Side-chain recognition between a minibinder and a polysaccharide lyase domain

A tryptophan, with its broad double ring, is the most distinctive residue of the site considered here. It lies in a helix of the target, the N-terminal alpha-helical domain of a family 8 polysaccharide lyase from Avibacterium avium. All structures and binding outcomes described here are computational predictions, not experimental measurements.

The target sequence is: MPRFRLSKVMCMLAPVMLASIPTLPVYAETNSVVAVEHAKTQNAYNQILQNWKNHLTGISLDTTNNMANNAKQALLSNDTFDFSEQKTAGAKIRSTVNTIRDLAVGYNKSGSQFYQNQDAKQLIVSSLEKIHIGGYQVGEKEYGNFMSQFLRDIAGYE

The 65-residue minibinder starts as: MTEEEELVVEVLRAAKNPEDKKVLVRELKKNLGLTAEEVYEIFKENNGEDDPDLEEVIKEVEKEE

Predicted complex (target, then binder):
Amino acid sequence: MPRFRLSKVMCMLAPVMLASIPTLPVYAETNSVVAVEHAKTQNAYNQILQNWKNHLTGISLDTTNNMANNAKQALLSNDTFDFSEQKTAGAKIRSTVNTIRDLAVGYNKSGSQFYQNQDAKQLIVSSLEKIHIGGYQVGEKEYGNFMSQFLRDIAGYE
Amino acid sequence: MTEEEELVVEVLRAAKNPEDKKVLVRELKKNLGLTAEEVYEIFKENNGEDDPDLEEVIKEVEKEE
């Protein structure tokens, strides 16, 4: 099961928890612990995501354009998605994820040369798909799924 | 691994440099009600690799406590 579908699970549990607390102490305690942990985790995710976006968007446009330009060049290379070396596959996947992040920041940052650029968006999306497939092949499928959602949120789409 | 532990590990894996790690450690502490040591213990137990940059970041953030 993908680990990064927390928002759907949290939405399904929160209404049950709120309705149960006043009248069913034993049921509320059990659902309260699960629903509290899901709500705490989803709230933390959203706060960290927003603060991370604020941190990344505080970088100058020149730095953003440089990072995103380098990222675009790297993502056009097939070598960037070659995870066949098992000893380094995990580290390489993480490096490629960070490269996608740099382009996604450029895509989402107003005034960037990549701001809302549809070719950049398509490259981000295809790169996320390649990470997902590559993660499956090297046993990192859950990481690929999490990072895909996280990076889409940073880019401000989906 | 719990959802909280997954969040700690995946967020800190996404951080590329020490300054990003420091920002994320502070946010994880604030939002999850953890100490820097607790964040680091969760990461060490579940990441499978040492992260010297994170270790240094944790020491720095601990001084703020």

Each variant makes one edit to the binder and is compared with the template, the best design up to that point. The first template is the starting design, which the model cannot place reliably on the target.

E10L, in the binder's first helix, is expected to help. A defined complex now appears, with the leucine resting against target F146. An aromatic neighbour probably suits a hydrocarbon side chain better than a carboxylate, which is costly to withdraw from water. This variant becomes the template.

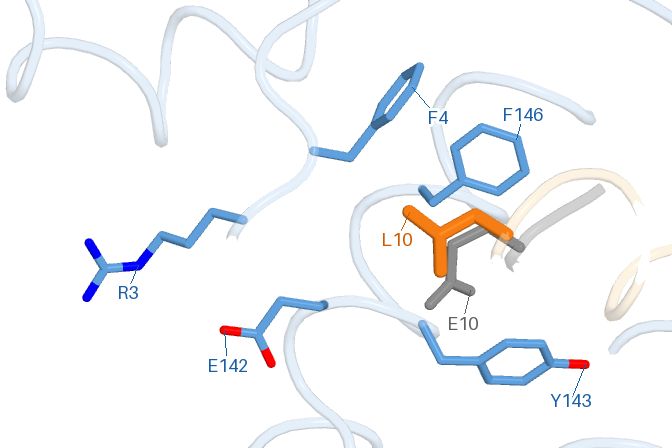
E10L beside target F4, Y143 and F146, with the old side chain gray, the new one orange and target residues blue. In every panel, a dashed line is a polar contact in that particular model; the description keeps to bonds found in a majority of the models.

With D20N, in the second helix, predicted affinity is far lower. The aspartate forms a hydrogen bond to target H55 and a salt bridge to target R101, whereas the asparagine variant has no dependable placement. The two side chains are nearly alike in shape, so the lost charge is the likely cause. The template keeps D20.

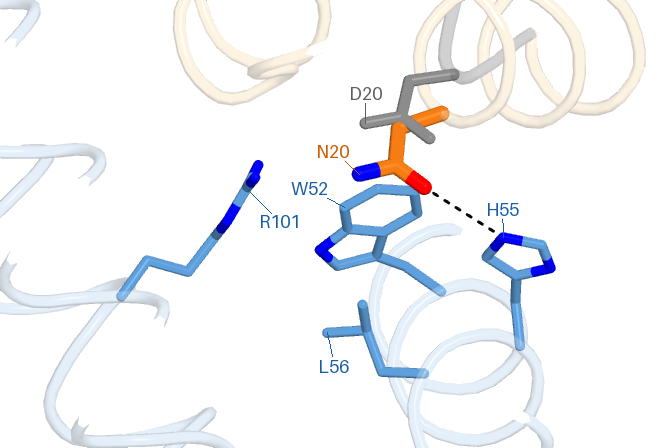
D20N with target W52, H55, L56 and R101.

V23F, a turn further along that helix, gives a better predicted binder. Valine reaches only H55 on the target, while phenylalanine also lies against N51 and W52, and binder E6 gains contact with target L6. The larger ring appears to cover more of this partly aromatic surface. The edit is carried forward.

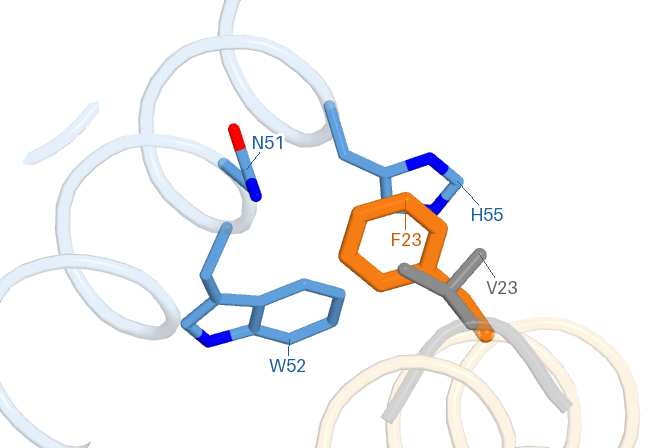
V23F with target N51, W52 and H55.

D20E makes the design far more likely to bind, by the model. Glutamate preserves the contact with target W52 and the salt bridge to R101. The hydrogen bond to target H55 passes to binder E19, while binder E6 and L7 leave target L6. An extra methylene plausibly lets the charge meet the arginine at a better angle. E20 joins L10 and F23 in the template.

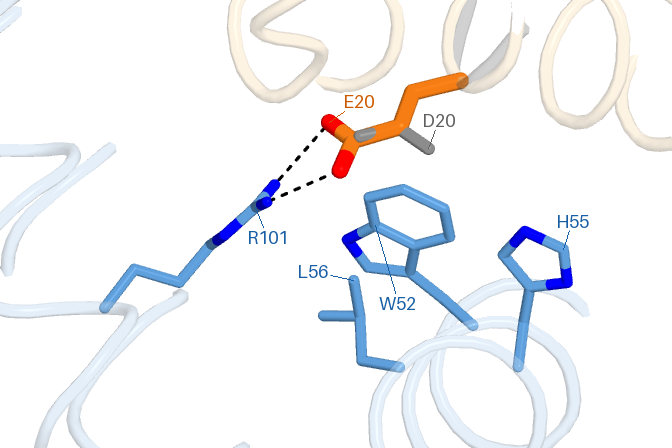
D20E with target W52, H55, L56 and R101.

E20I is expected to hurt greatly. Glutamate lies against target W52 and pairs with R101, but with isoleucine the model finds no reliable complex. A branched hydrocarbon cannot replace the ion pair, which probably explains the loss. The edit is dropped.

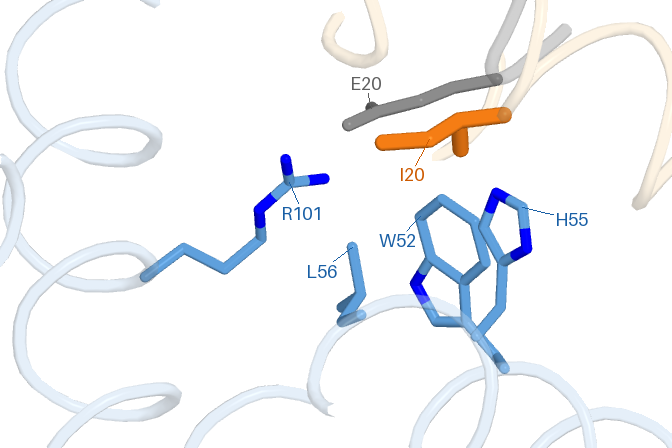
E20I laid onto the earlier design's pose, with target W52, H55, L56 and R101.

F23E leaves predicted affinity about unchanged. Glutamate still touches target W52 but gives up N51 and H55. Binder E19 also loses its hydrogen bond to H55, and binder E3 its packing against target H38. The contacts do not explain why these losses cost so little. F23 stays.

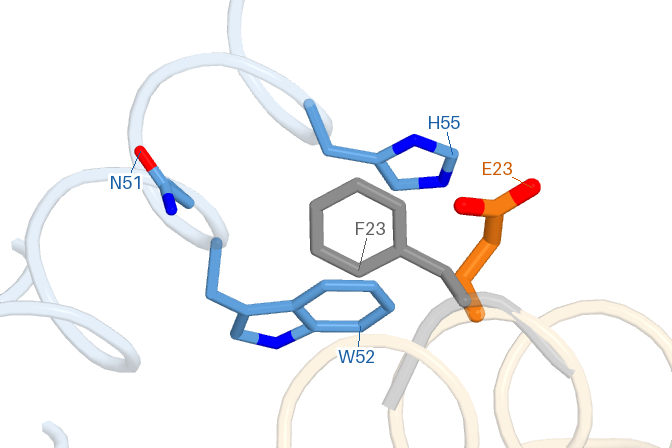
F23E with target N51, W52 and H55.

E20W yields a far poorer predicted binder. The glutamate's contacts with target W52 and R101 give way to an uncertain arrangement. Bulk may contribute, but the missing negative charge is what this variant shares with the asparagine and isoleucine variants. The template is unchanged.

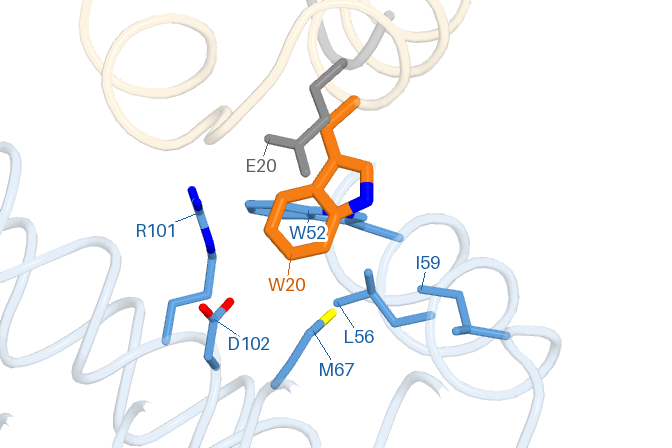
E20W with target W52, L56, R101 and D102.

Predicted affinity is higher with A14S, in the first helix. Like alanine, serine makes a backbone hydrogen bond to target R101 and touches F150, and it additionally reaches M147. Its hydroxyl seems to fill a little more space without crowding, since no new hydrogen bond appears. S14 enters the template.

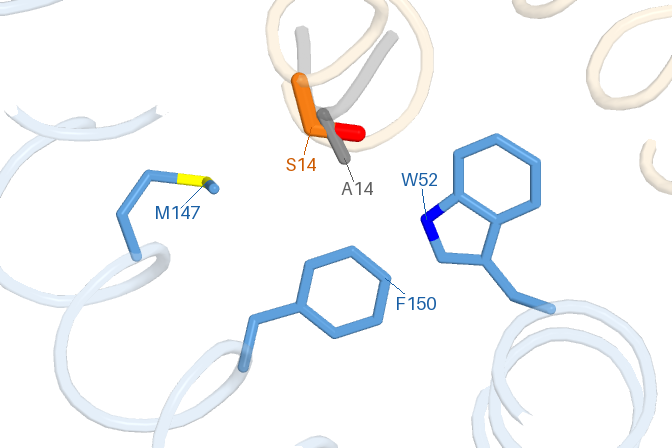
A14S with target W52, M147 and F150.

By the model, the E20L variant is much less likely to bind. Leucine might in principle suit the ring of target W52, but it cannot pair with R101 as glutamate does, and again no trustworthy placement emerges. Nonpolar surface seems no substitute for charge here, and E20 is retained.

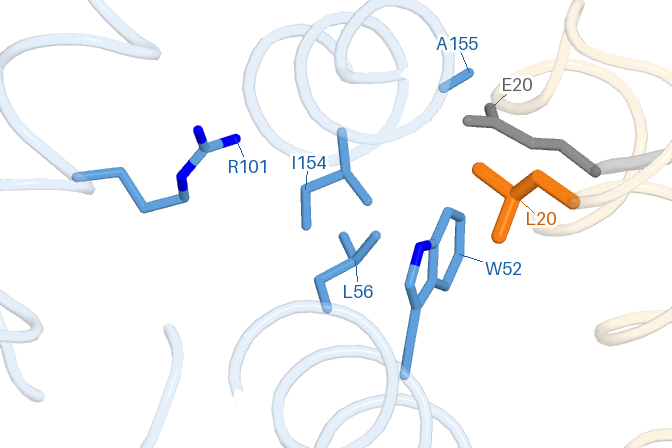
E20L with target W52, L56, R101 and I154.

L24Y, in the second helix, lowers predicted affinity sharply. Leucine sits against target W52, and tyrosine extends the contact to I48. However, the hydrogen bonds from binder S14 to target R101 and from binder E19 to target H55 disappear, and binder N31 leaves I48. The large ring probably displaces its neighbours. The edit is not kept.

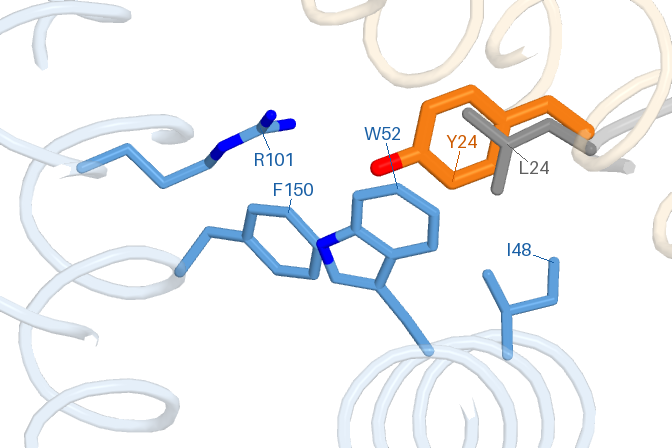
L24Y with target I48, W52, R101 and F150.

S14I is a poorer predicted binder than the template. Isoleucine keeps the serine's backbone bond to target R101 and its contacts with M147 and F150, and adds W52. These contacts alone do not account for the decline, though a branched side chain may fit awkwardly in so confined a place. Serine remains.

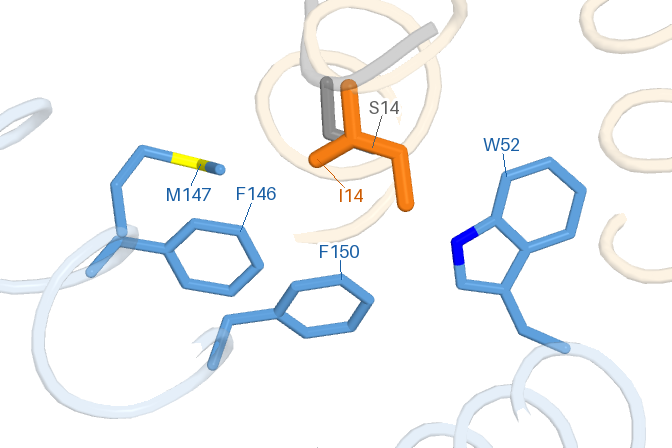
S14I with target W52, F146, M147 and F150.

L24F is expected to hurt, though less than tyrosine does. The ring likewise adds target I48 to the leucine's contact with W52, while backbone hydrogen bonds are lost between binder S14 and target R101 and between binder L32 and target K40. Both aromatic residues thus seem to gain local packing at the expense of the wider fit. L24 stays.

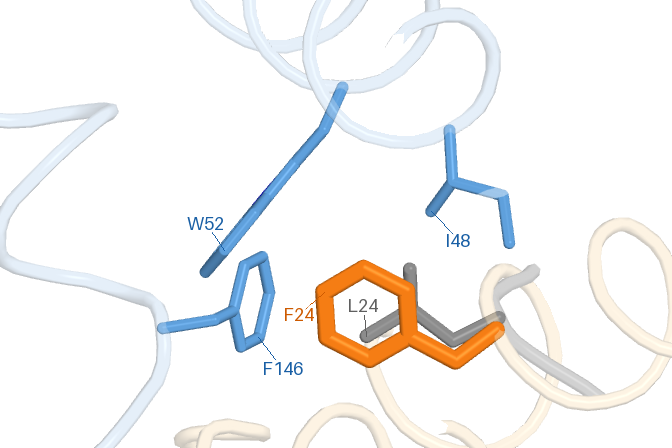
L24F with target I48, W52 and F146.

With S14D, predicted affinity is lower. Aspartate retains the backbone bond to target R101 and the contact with M147, trades F150 for F146, and adds a hydrogen bond to W52 and a salt bridge to R101. Binder V11 gains target I48, while binder K16 loses its packing against R101. Burying a charge among nonpolar residues may cost more than the new bonds repay, and aspartate, like isoleucine, may simply be too large. The template keeps S14.

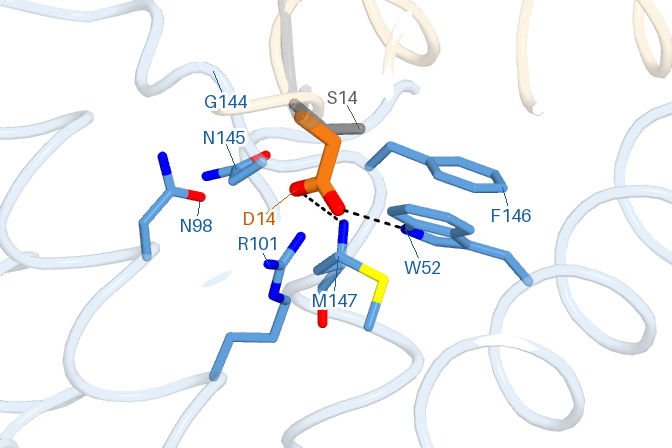
S14D with target W52, R101, F146 and M147.

L24D makes binding far less likely, by the model. Where leucine packs against target W52, aspartate only grazes it. Binder K16 and L28 lose their packing against target R101 and I48 respectively, and binder E19 its hydrogen bond to H55. Together with the aromatic variants, this suggests a need for a nonpolar side chain of moderate size. The edit is discarded.

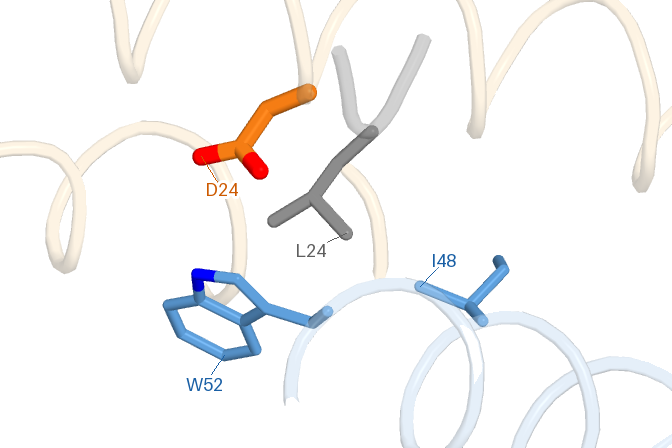
L24D with target I48 and W52.

K16E, in the loop between the first two helices, is expected to hurt. Both side chains lie against target N98 and R101. Lysine forms a salt bridge with target D102 while sitting near the like charge of R101, and glutamate reverses this, pairing with R101 while sitting near D102. The lysine may be preferable because R101 already has a partner in binder E20. K16 is retained.

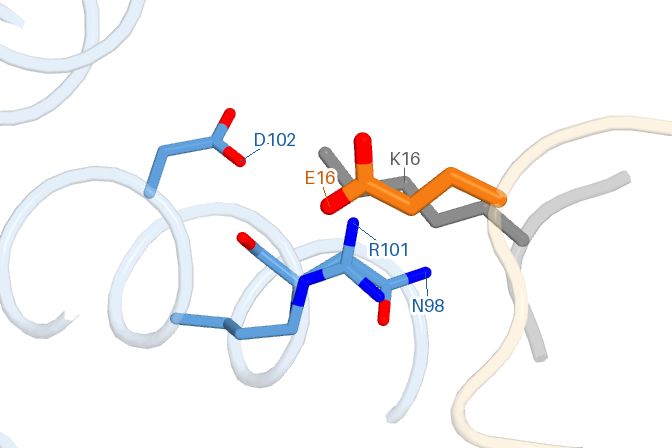
K16E with target N98, R101 and D102.

L28Y, in the second helix, makes little difference to predicted affinity. Either residue contacts target I48, but with tyrosine the binder shifts. Binder E3 and E6 engage target Y45, and binder L7 meets I48. In exchange, binder E3 loses its hydrogen bond to target H38, E4 its salt bridge to target K40, and N31 its contact with target A44. Gains and losses apparently cancel, and leucine stays.

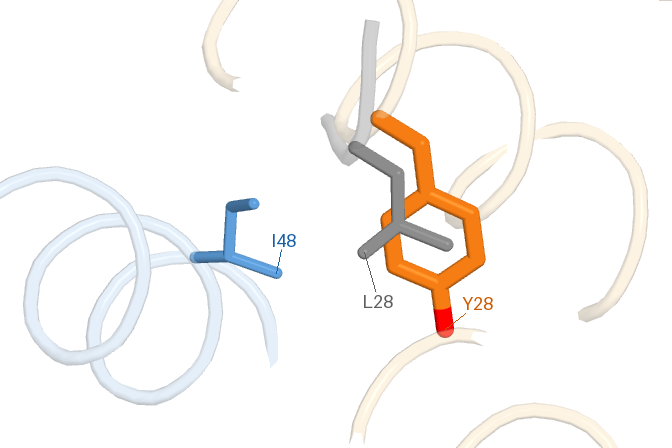
L28Y with target I48.

The best design overall carries E10L, A14S, D20E and V23F. It is a far better predicted binder than the starting design, and its interface is modelled with confidence.

Its sequence is: MTEEEELVVLVLRSAKNPEEKKFLVRELKKNLGLTAEEVYEIFKENNGEDDPDLEEVIKEVEKEE

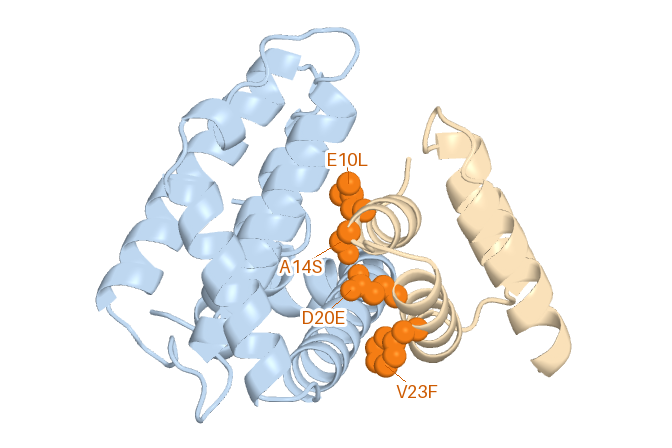
The whole final complex, with the target pale blue, the binder pale orange and side chains that differ from the start as orange spheres.

The predictions favor a binder that packs around target W52 and offers a negative charge to R101. Binder position 20 does both, with glutamate much preferred to aspartate, and every uncharged replacement tried there loses the defined complex. The model also favors leucine at 10 against target F146, a small serine at 14 beside target M147 and F150, lysine at 16 opposite target D102, and leucine at 24 against W52. Other binder positions are more forgiving: at 23, phenylalanine improves on valine but is about matched by glutamate, and 28 accepts leucine or tyrosine. The predictions argue against removing the charge at 20, reversing it at 16, placing a bulkier or acidic residue at 14, and putting an aromatic ring or an acid at 24, even where such an edit adds local contacts.